A histidine projects from a helix in the middle of our site, with a hydrophobic patch on one side and a polar loop on the other. It belongs to the target, a DUF2285 domain-containing protein from the Rhizobium/Agrobacterium group. The binder is an antibody Fv.

Target sequence: MSDKLFSTRDEPLASEDLAVCRRVHEALCKRLDIDRSSEEAHRLGALIIELYRQGVHDETQLCLLAGGKQG

Starting design: VH: EVQLVQSGAEVKKPGASVKVSCKASGYTFGTDAYHWVRQAPGQGLEWIGYIDTLLGDITYARKFQGRVTMTADTSTSTVYMELSSLRSEDTAVYYCARGYFFLVPFLLYWGQGTLVTVSS VL: DVQVTQSPSSLSASVGDRVTITCRSSQSLLNSDGINMLSWYLHKPGKAPQLLIYEASNRASGVPDRFSGSGSGTDFTLTISSLQPEDFATYYCQQVYETPYTFGQGTKVEIK

Folding the sequences together gives this model.
């Protein structure tokens, strides 16, 4: 019963949702040595937001999917 | 590359309105907040407000409340700022600038500026 | 509203000098995550402002490492360790703790 997750794709993210996305972004930038003011950081952030809107709300899963399978 | 391209210079009379556009390119629209900042001749930078295309929030500095309207058009990746009831002290260069993701409001990308001249 | 005040309003310096600009806030800019919500910008006539420092001490991408930011709470400093000819500009701090996101009045740096 998670239809709500997919029915809200175009709605603005709540502040709690933003906090999850921010934490994931900061963690990935640190782990991947990405400068937070770079274009790469911007693209990563956009990917995290899109995954979140598609229903991926778990921080560990967001880190895995947005960070890719980089060794 | 991210680019913010603003509409051209405007000359207005007191009491008129001006609408400045800011077209974003080089990245996904709707993931950022867009801020407007102005600089009058001989003066410092002054923050006007922002429109948040991620959370849908709009906030104006109290000084401009009631005279400024910010809008966005996602189909053209363009944000707008309209300032009404213009006065000579509104003569300034108006900048749009993009805040960083997650509404952290440091302004990394700036438009080229739009000179608005208000003369009697 | 939070006010920020810069010192000095202007200065003249030679190439190679160490330049220090201060920004003082009417209230603490330290947020609940322990981050100082202050930015520094460089602005040259006829050009858009350029972000130098975010979150008080983080250098923006592409900014030379002669620029550094420090401070916490209410007192902040921008330092240029060895002034270069291209550093002739006006510098602004901006508090981004709460709206309206106010700028300091600016510090004009003139090269002798």

All structures and binding effects here come from computation, not measurement. Numbering is sequential along each chain. Antibody residues are marked heavy-chain or light-chain, and the residues they touch are the target's. Each step modifies the current lead, initially the starting design.

## Step 1

Problem: Heavy-chain L54 rests on I49, and heavy-chain L108 on S37. What follows from L to K at position 54 and L to Y at position 108?

Solution: Predicted binding is weaker. No reliable pose emerges, but a charged lysine may suit the nonpolar I49 poorly.

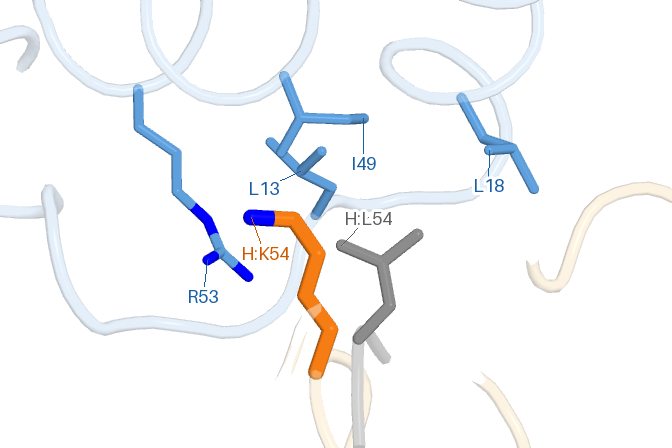
Heavy-chain L to K at position 54, overlaid on the earlier pose, with the old side chain gray, the new orange, and target L13, L18, I49 and R53 blue. Here and below, any dashes link polar atoms that lie close in one sampled model; the text counts only contacts that most of the models share.

## Step 2

Problem: Light-chain E55 forms a salt bridge with R36. What if E to Q at position 55 accompanies L to Y at heavy-chain position 108, beside S37?

Solution: The pair is predicted to destabilize the complex. The geometry is uncertain, though neutral glutamine cannot keep a salt bridge.

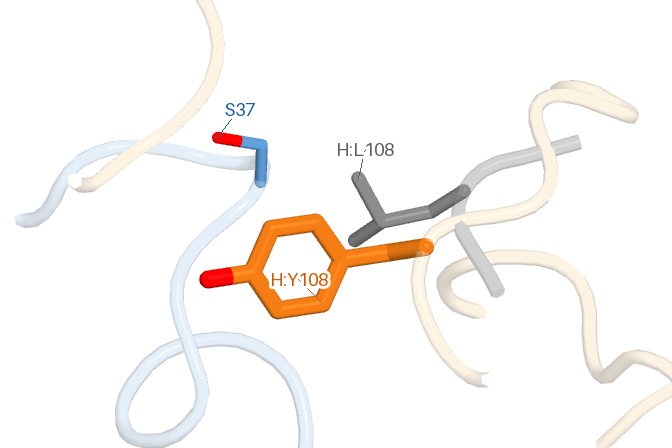
Heavy-chain L to Y at position 108, with target S37.

## Step 3

Problem: Heavy-chain L55 touches L13, while heavy-chain Y100 touches H25 and hydrogen-bonds to the R36 backbone. How do L to D at position 55 and Y to P at position 100 fare?

Solution: Predicted binding is about unchanged, and the current lead stays. Both new residues only graze the target, but the pose shifts, and fresh contacts, including heavy-chain L54 against L18, may compensate.

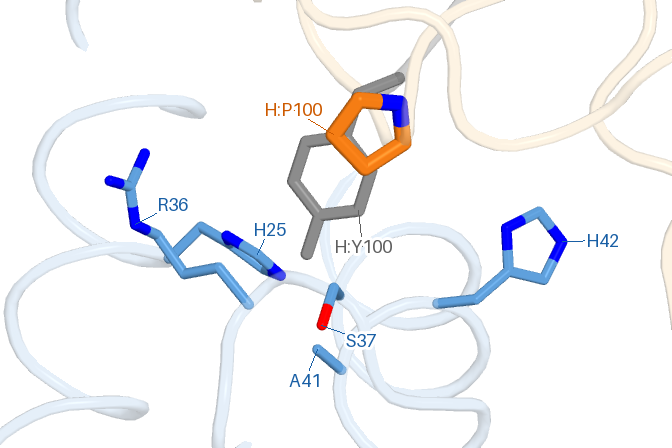
Heavy-chain Y to P at position 100, with target H25, R36 and H42.

## Step 4

Problem: Heavy-chain R98 hydrogen-bonds to H42, and the backbone of light-chain S61 to S37. What about R to L at position 98 with S to K at position 61?

Solution: The swaps are predicted to be tolerated, but are not kept. Without a dependable pose, contacts cannot explain this.

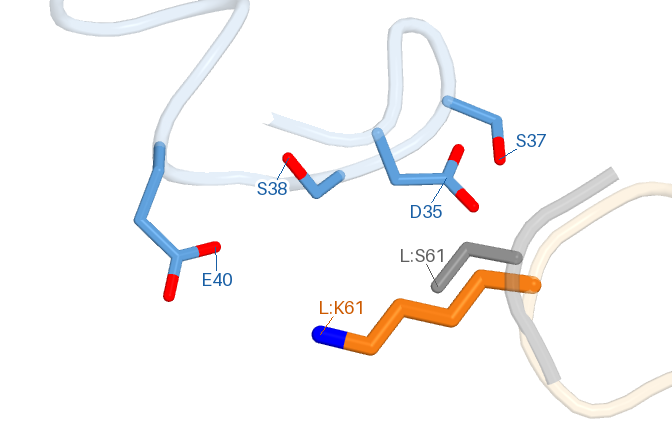
Light-chain S to K at position 61, with target D35, S37 and S38.

## Step 5

Problem: Heavy-chain D32 grazes H42, and heavy-chain L54 meets I49. What do D to G at position 32 and L to Y at position 54 do?

Solution: They are predicted to impair binding. The new contacts are unclear; glycine may loosen its loop, or tyrosine may fit poorly.

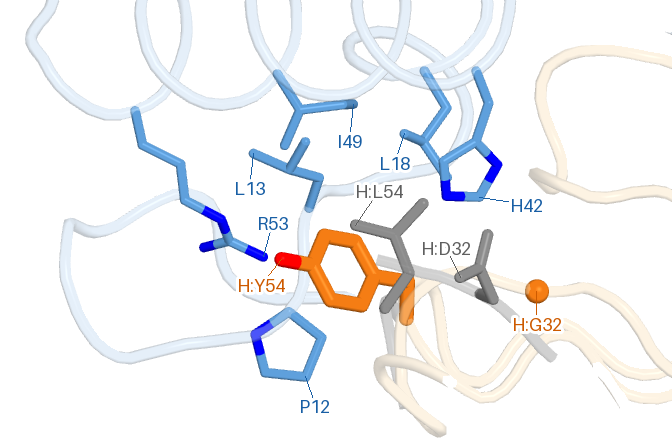
Heavy-chain L to Y at position 54 and D to G at position 32, with target L18, H42 and I49.

## Step 6

Problem: Heavy-chain F101 lies against H42, and light-chain E55 pairs with R36. What comes of F to V at position 101 and E to Y at position 55?

Solution: Predicted binding is reduced. The pose is unresolved, but losing either the ring or the charge could be responsible.

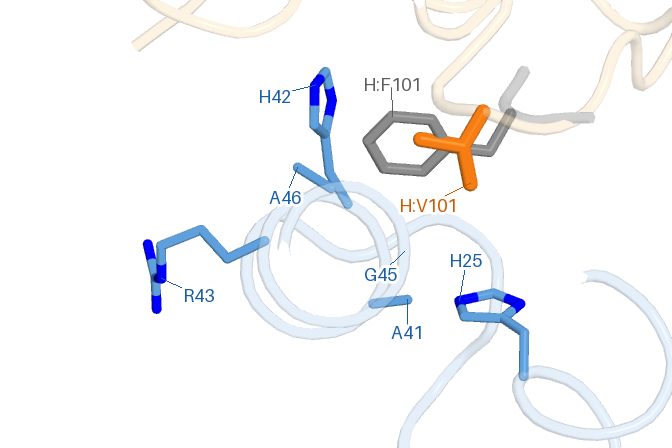
Heavy-chain F to V at position 101, with target H25, H42 and G45.

## Step 7

Problem: Heavy-chain F102 nestles among L18, C21, R22, H25, G45 and I49, while heavy-chain L103 brushes L18. What happens with F to L at position 102 and L to Y at position 103?

Solution: Predicted binding is essentially unchanged, so neither swap is kept. No clear pose is available, though leucine may preserve some hydrophobic packing.

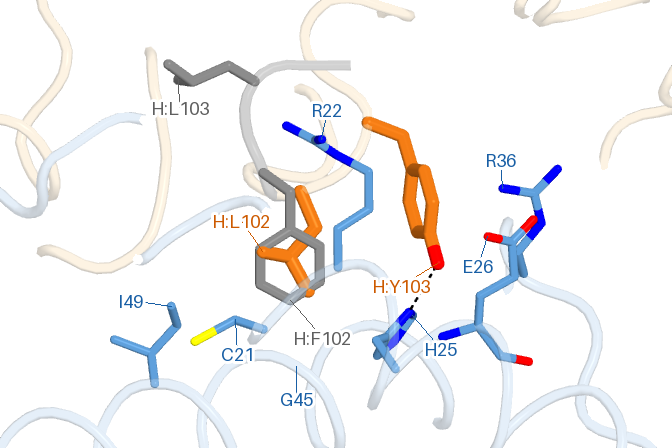
Heavy-chain F to L at position 102 and L to Y at position 103, with target C21, R22 and H25.

## Step 8

Problem: Heavy-chain Y27 leans on H42 and R43, and heavy-chain D32 just reaches H42. How about Y to T at position 27 with D to K at position 32?

Solution: This is predicted to be damaging. Placement is uncertain, but threonine offers less surface, and lysine may be unwelcome near the target's R43.

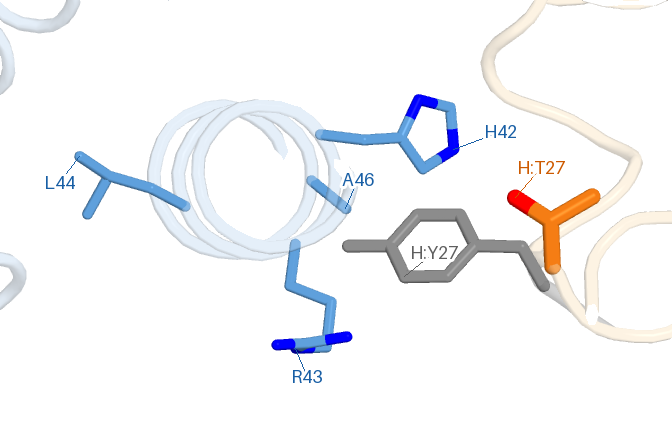
Heavy-chain Y to T at position 27, overlaid on the earlier pose, with target H42 and R43.

## Step 9

Problem: Take Y to L at heavy-chain position 27, L to M at heavy-chain position 54, and E to Q at light-chain position 55. The old residues contact H42 and R43, I49, and R36, respectively. What do you expect?

Solution: Predicted binding is weaker, with no trustworthy pose. Every variant lacking light-chain E55 has lost ground, suggesting its salt bridge matters, though none isolates it.

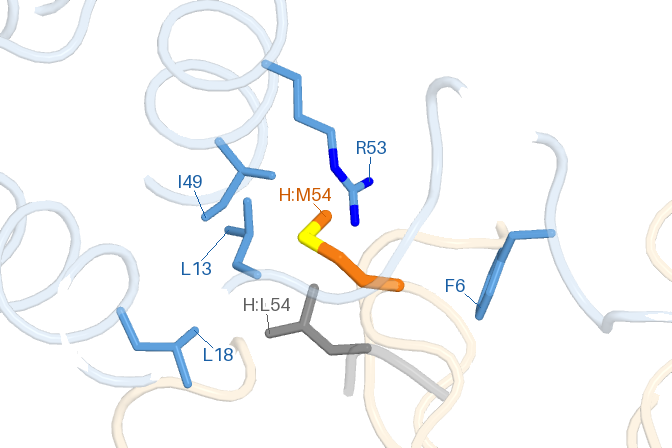
Heavy-chain L to M at position 54, with target L13, L18 and I49.

## Step 10

Problem: Heavy-chain T28 and G99 have no steady target contact, while heavy-chain L55 touches L13. What follows from T to G at position 28, L to T at position 55 and G to S at position 99?

Solution: Predicted binding is greatly improved, and this becomes the current lead. The new residues make glancing contact at most. However, the heavy-chain G30 backbone now hydrogen-bonds to R53, and heavy-chain F101 reaches L18 and R22. The loops may settle differently, but no single swap can take the credit.

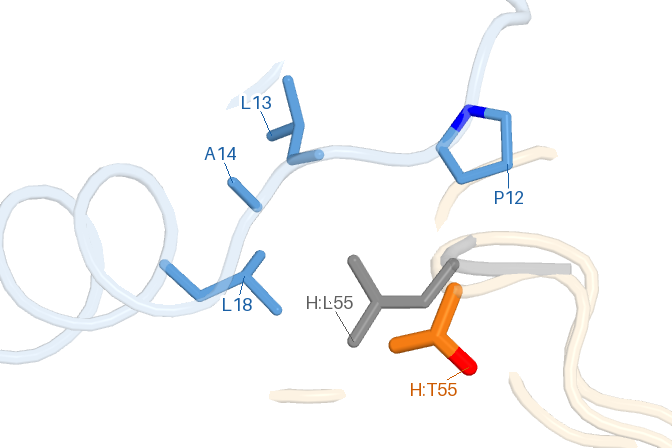
Heavy-chain L to T at position 55, with target P12, L13 and L18.

## Step 11

Problem: Heavy-chain F101 now touches L18 and R22, and light-chain S61 touches S37 and S38. What about F to W at position 101 with S to Y at position 61?

Solution: The pair is predicted to stabilize the complex and is carried forward. Tryptophan contacts L18, C21, R22, H25, G45 and I49 and hydrogen-bonds to the G45 backbone, while tyrosine adds D35. The larger rings and the indole NH plausibly outweigh heavy-chain Y109 losing its hold on H42.

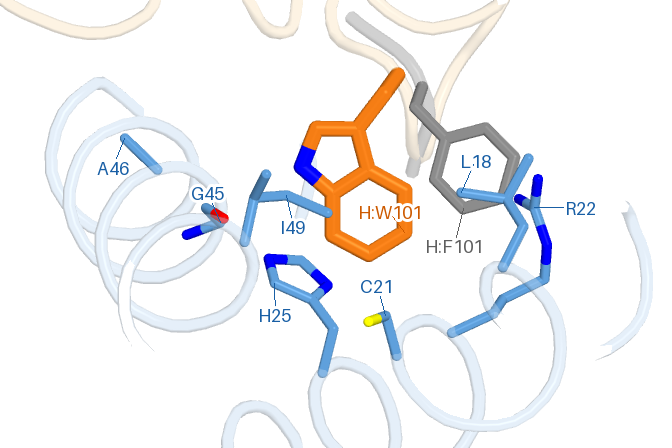
Heavy-chain F to W at position 101, with target C21, H25, G45 and I49.

## Step 12

Problem: Heavy-chain T55 skims F6, P12 and L18, and heavy-chain W101 occupies the pocket around G45. How do T to L at position 55 and W to L at position 101 fare?

Solution: Predicted binding is reduced. The pose shifts and heavy-chain L101 keeps only I49, probably because leucine is too small to span the pocket. Its side chain also cannot donate a hydrogen bond.

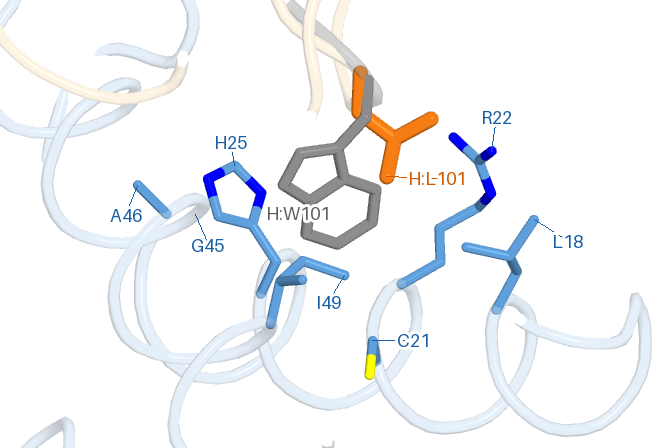
Heavy-chain W to L at position 101, with target C21, G45 and I49.

## Step 13

Problem: Heavy-chain L54 sits among L13, L18 and I49, sharing a backbone hydrogen bond with L13, and heavy-chain Y100 touches H42. What do L to F at position 54 and Y to R at position 100 bring?

Solution: Together they are predicted to impair binding. Arginine hydrogen-bonds to H42, but phenylalanine keeps only L18, and heavy-chain D32 and W101 lose their hydrogen bonds to H42 and G45. Those losses likely exceed the gain.

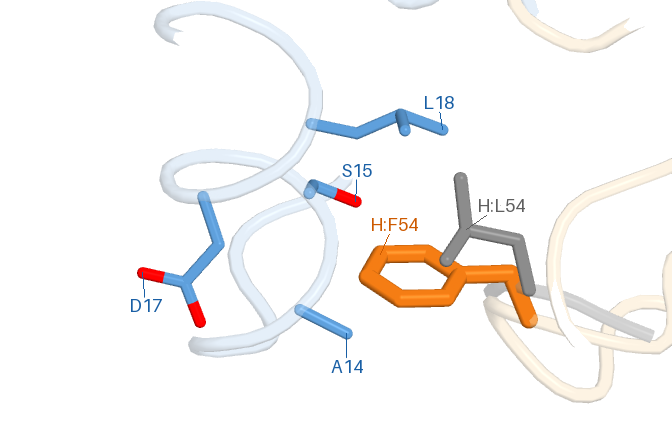
Heavy-chain L to F at position 54, with the old binder overlaid on the new pose near target A14, D17 and L18.

## Step 14

Problem: Heavy-chain L54 has those same partners, and heavy-chain Y109 hydrogen-bonds to E39. What happens with L to Y at position 54 and Y to K at position 109?

Solution: Predicted binding is weaker. Tyrosine keeps the backbone bond but stops packing against L13 and I49, and lysine hardly reaches E39 despite their opposite charges. Either loss could account for the result.

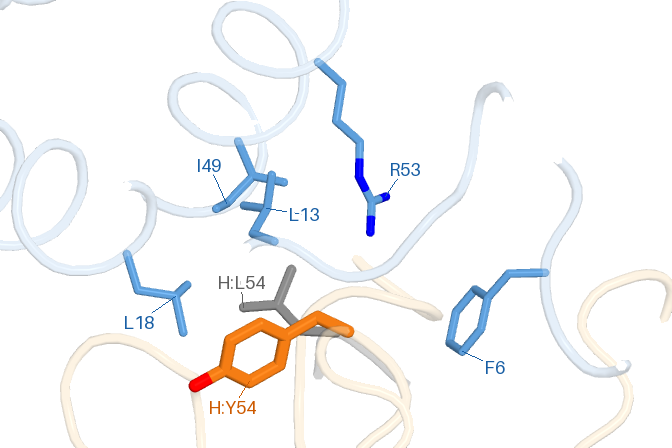
Heavy-chain L to Y at position 54, with target L13, L18 and I49.

## Step 15

Problem: Heavy-chain F102 contacts H25, A41, H42 and G45, and light-chain Y61 covers D35, S37 and S38. What about F to P at position 102 and Y to S at position 61?

Solution: The combination is predicted to be damaging. Proline retains only H25, serine gives up D35, and heavy-chain W101 loses its hydrogen bond. Removing two aromatic rings probably leaves the interface underpacked.

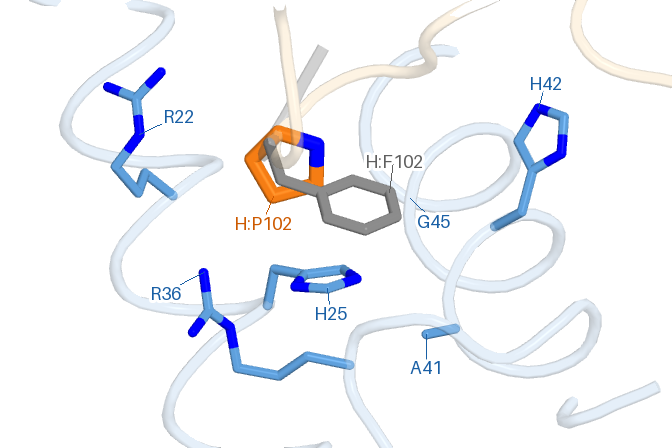
Heavy-chain F to P at position 102, with target H25, A41, H42 and G45.

## Step 16

Problem: Heavy-chain Y100 and F102 both touch H42, and the latter also meets H25, A41 and G45. What comes of Y to P at position 100 and F to Y at position 102?

Solution: Predicted binding is stronger, making this the current lead. Both positions keep their packing, and the new tyrosine hydrogen-bonds to the backbones of A41 and H42. Its hydroxyl may anchor the ring while proline stiffens the loop, though their contributions are not separated.

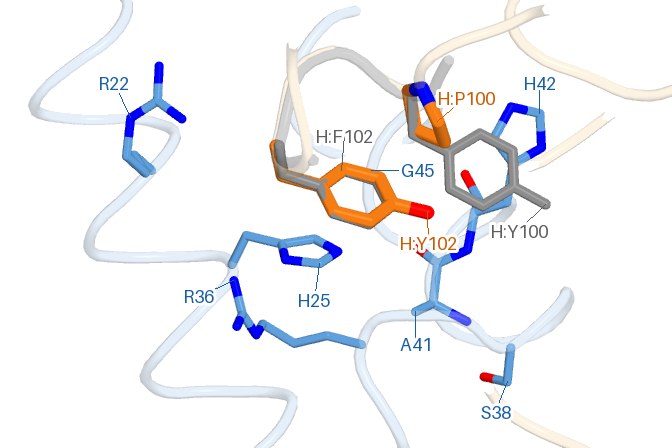
Heavy-chain F to Y at position 102 and Y to P at position 100, with target H25, A41 and H42.

## Step 17

Problem: Heavy-chain I51 touches L5, and light-chain A60 brushes S37. How do I to V at position 51 and A to M at position 60 fare?

Solution: Predicted binding is about unchanged, and the current lead stays. Valine loses L5 while methionine settles against S37, perhaps an even trade.

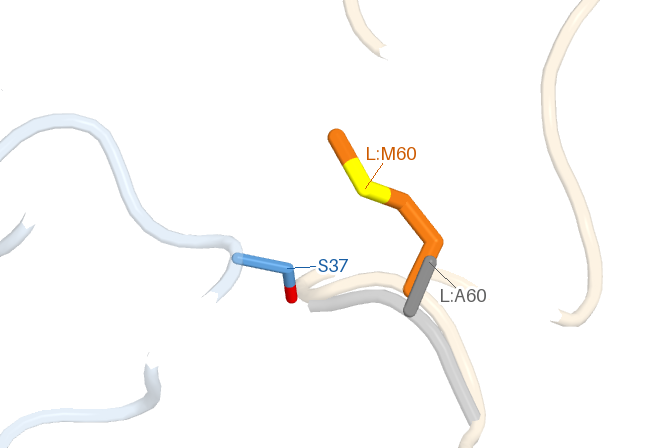
Light-chain A to M at position 60, with target S37.

## What the target wants

The best design comes from step 16, with predicted binding far stronger than at the start. Its swaps leave heavy-chain G28, T55, S99, P100, W101 and Y102, and light-chain Y61.

Final design: VH: EVQLVQSGAEVKKPGASVKVSCKASGYGFGTDAYHWVRQAPGQGLEWIGYIDTLTGDITYARKFQGRVTMTADTSTSTVYMELSSLRSEDTAVYYCARSPWYLVPFLLYWGQGTLVTVSS VL: DVQVTQSPSSLSASVGDRVTITCRSSQSLLNSDGINMLSWYLHKPGKAPQLLIYEASNRAYGVPDRFSGSGSGTDFTLTISSLQPEDFATYYCQQVYETPYTFGQGTKVEIK

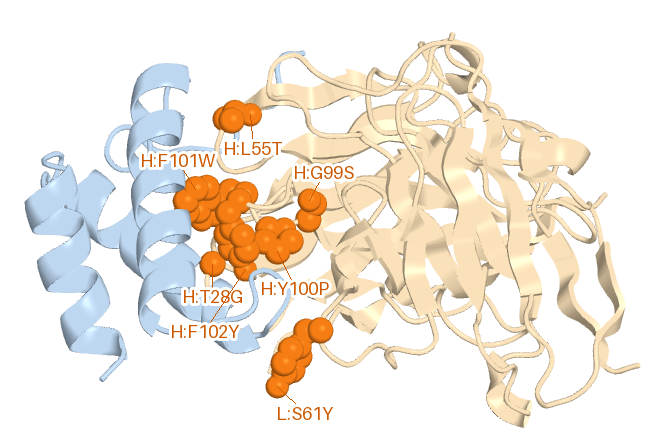
The final complex, with the target pale blue, the binder pale orange, and side chains that differ from the start as orange spheres.

The predictions favor aromatic side chains that both pack against the target's helices and hydrogen-bond to their backbone: tryptophan at heavy-chain position 101 and tyrosine at 102, preceded by proline at 100. They also favor leucine at heavy-chain position 54, against L13, L18 and I49, and the small heavy-chain residues G28, T55 and S99 as a group.

Around that core, heavy-chain Y27 rests on R43 and A46, light-chain Y61 covers the polar loop, and light-chain E55 supplies a negative charge for R36.

Because the swaps came in combinations, each single-position preference is an inference. With that caution, the predictions argue against a ring or charge at heavy-chain position 54, smaller side chains at heavy-chain positions 27 and 101, proline at heavy-chain position 102, and removing the acid at light-chain position 55.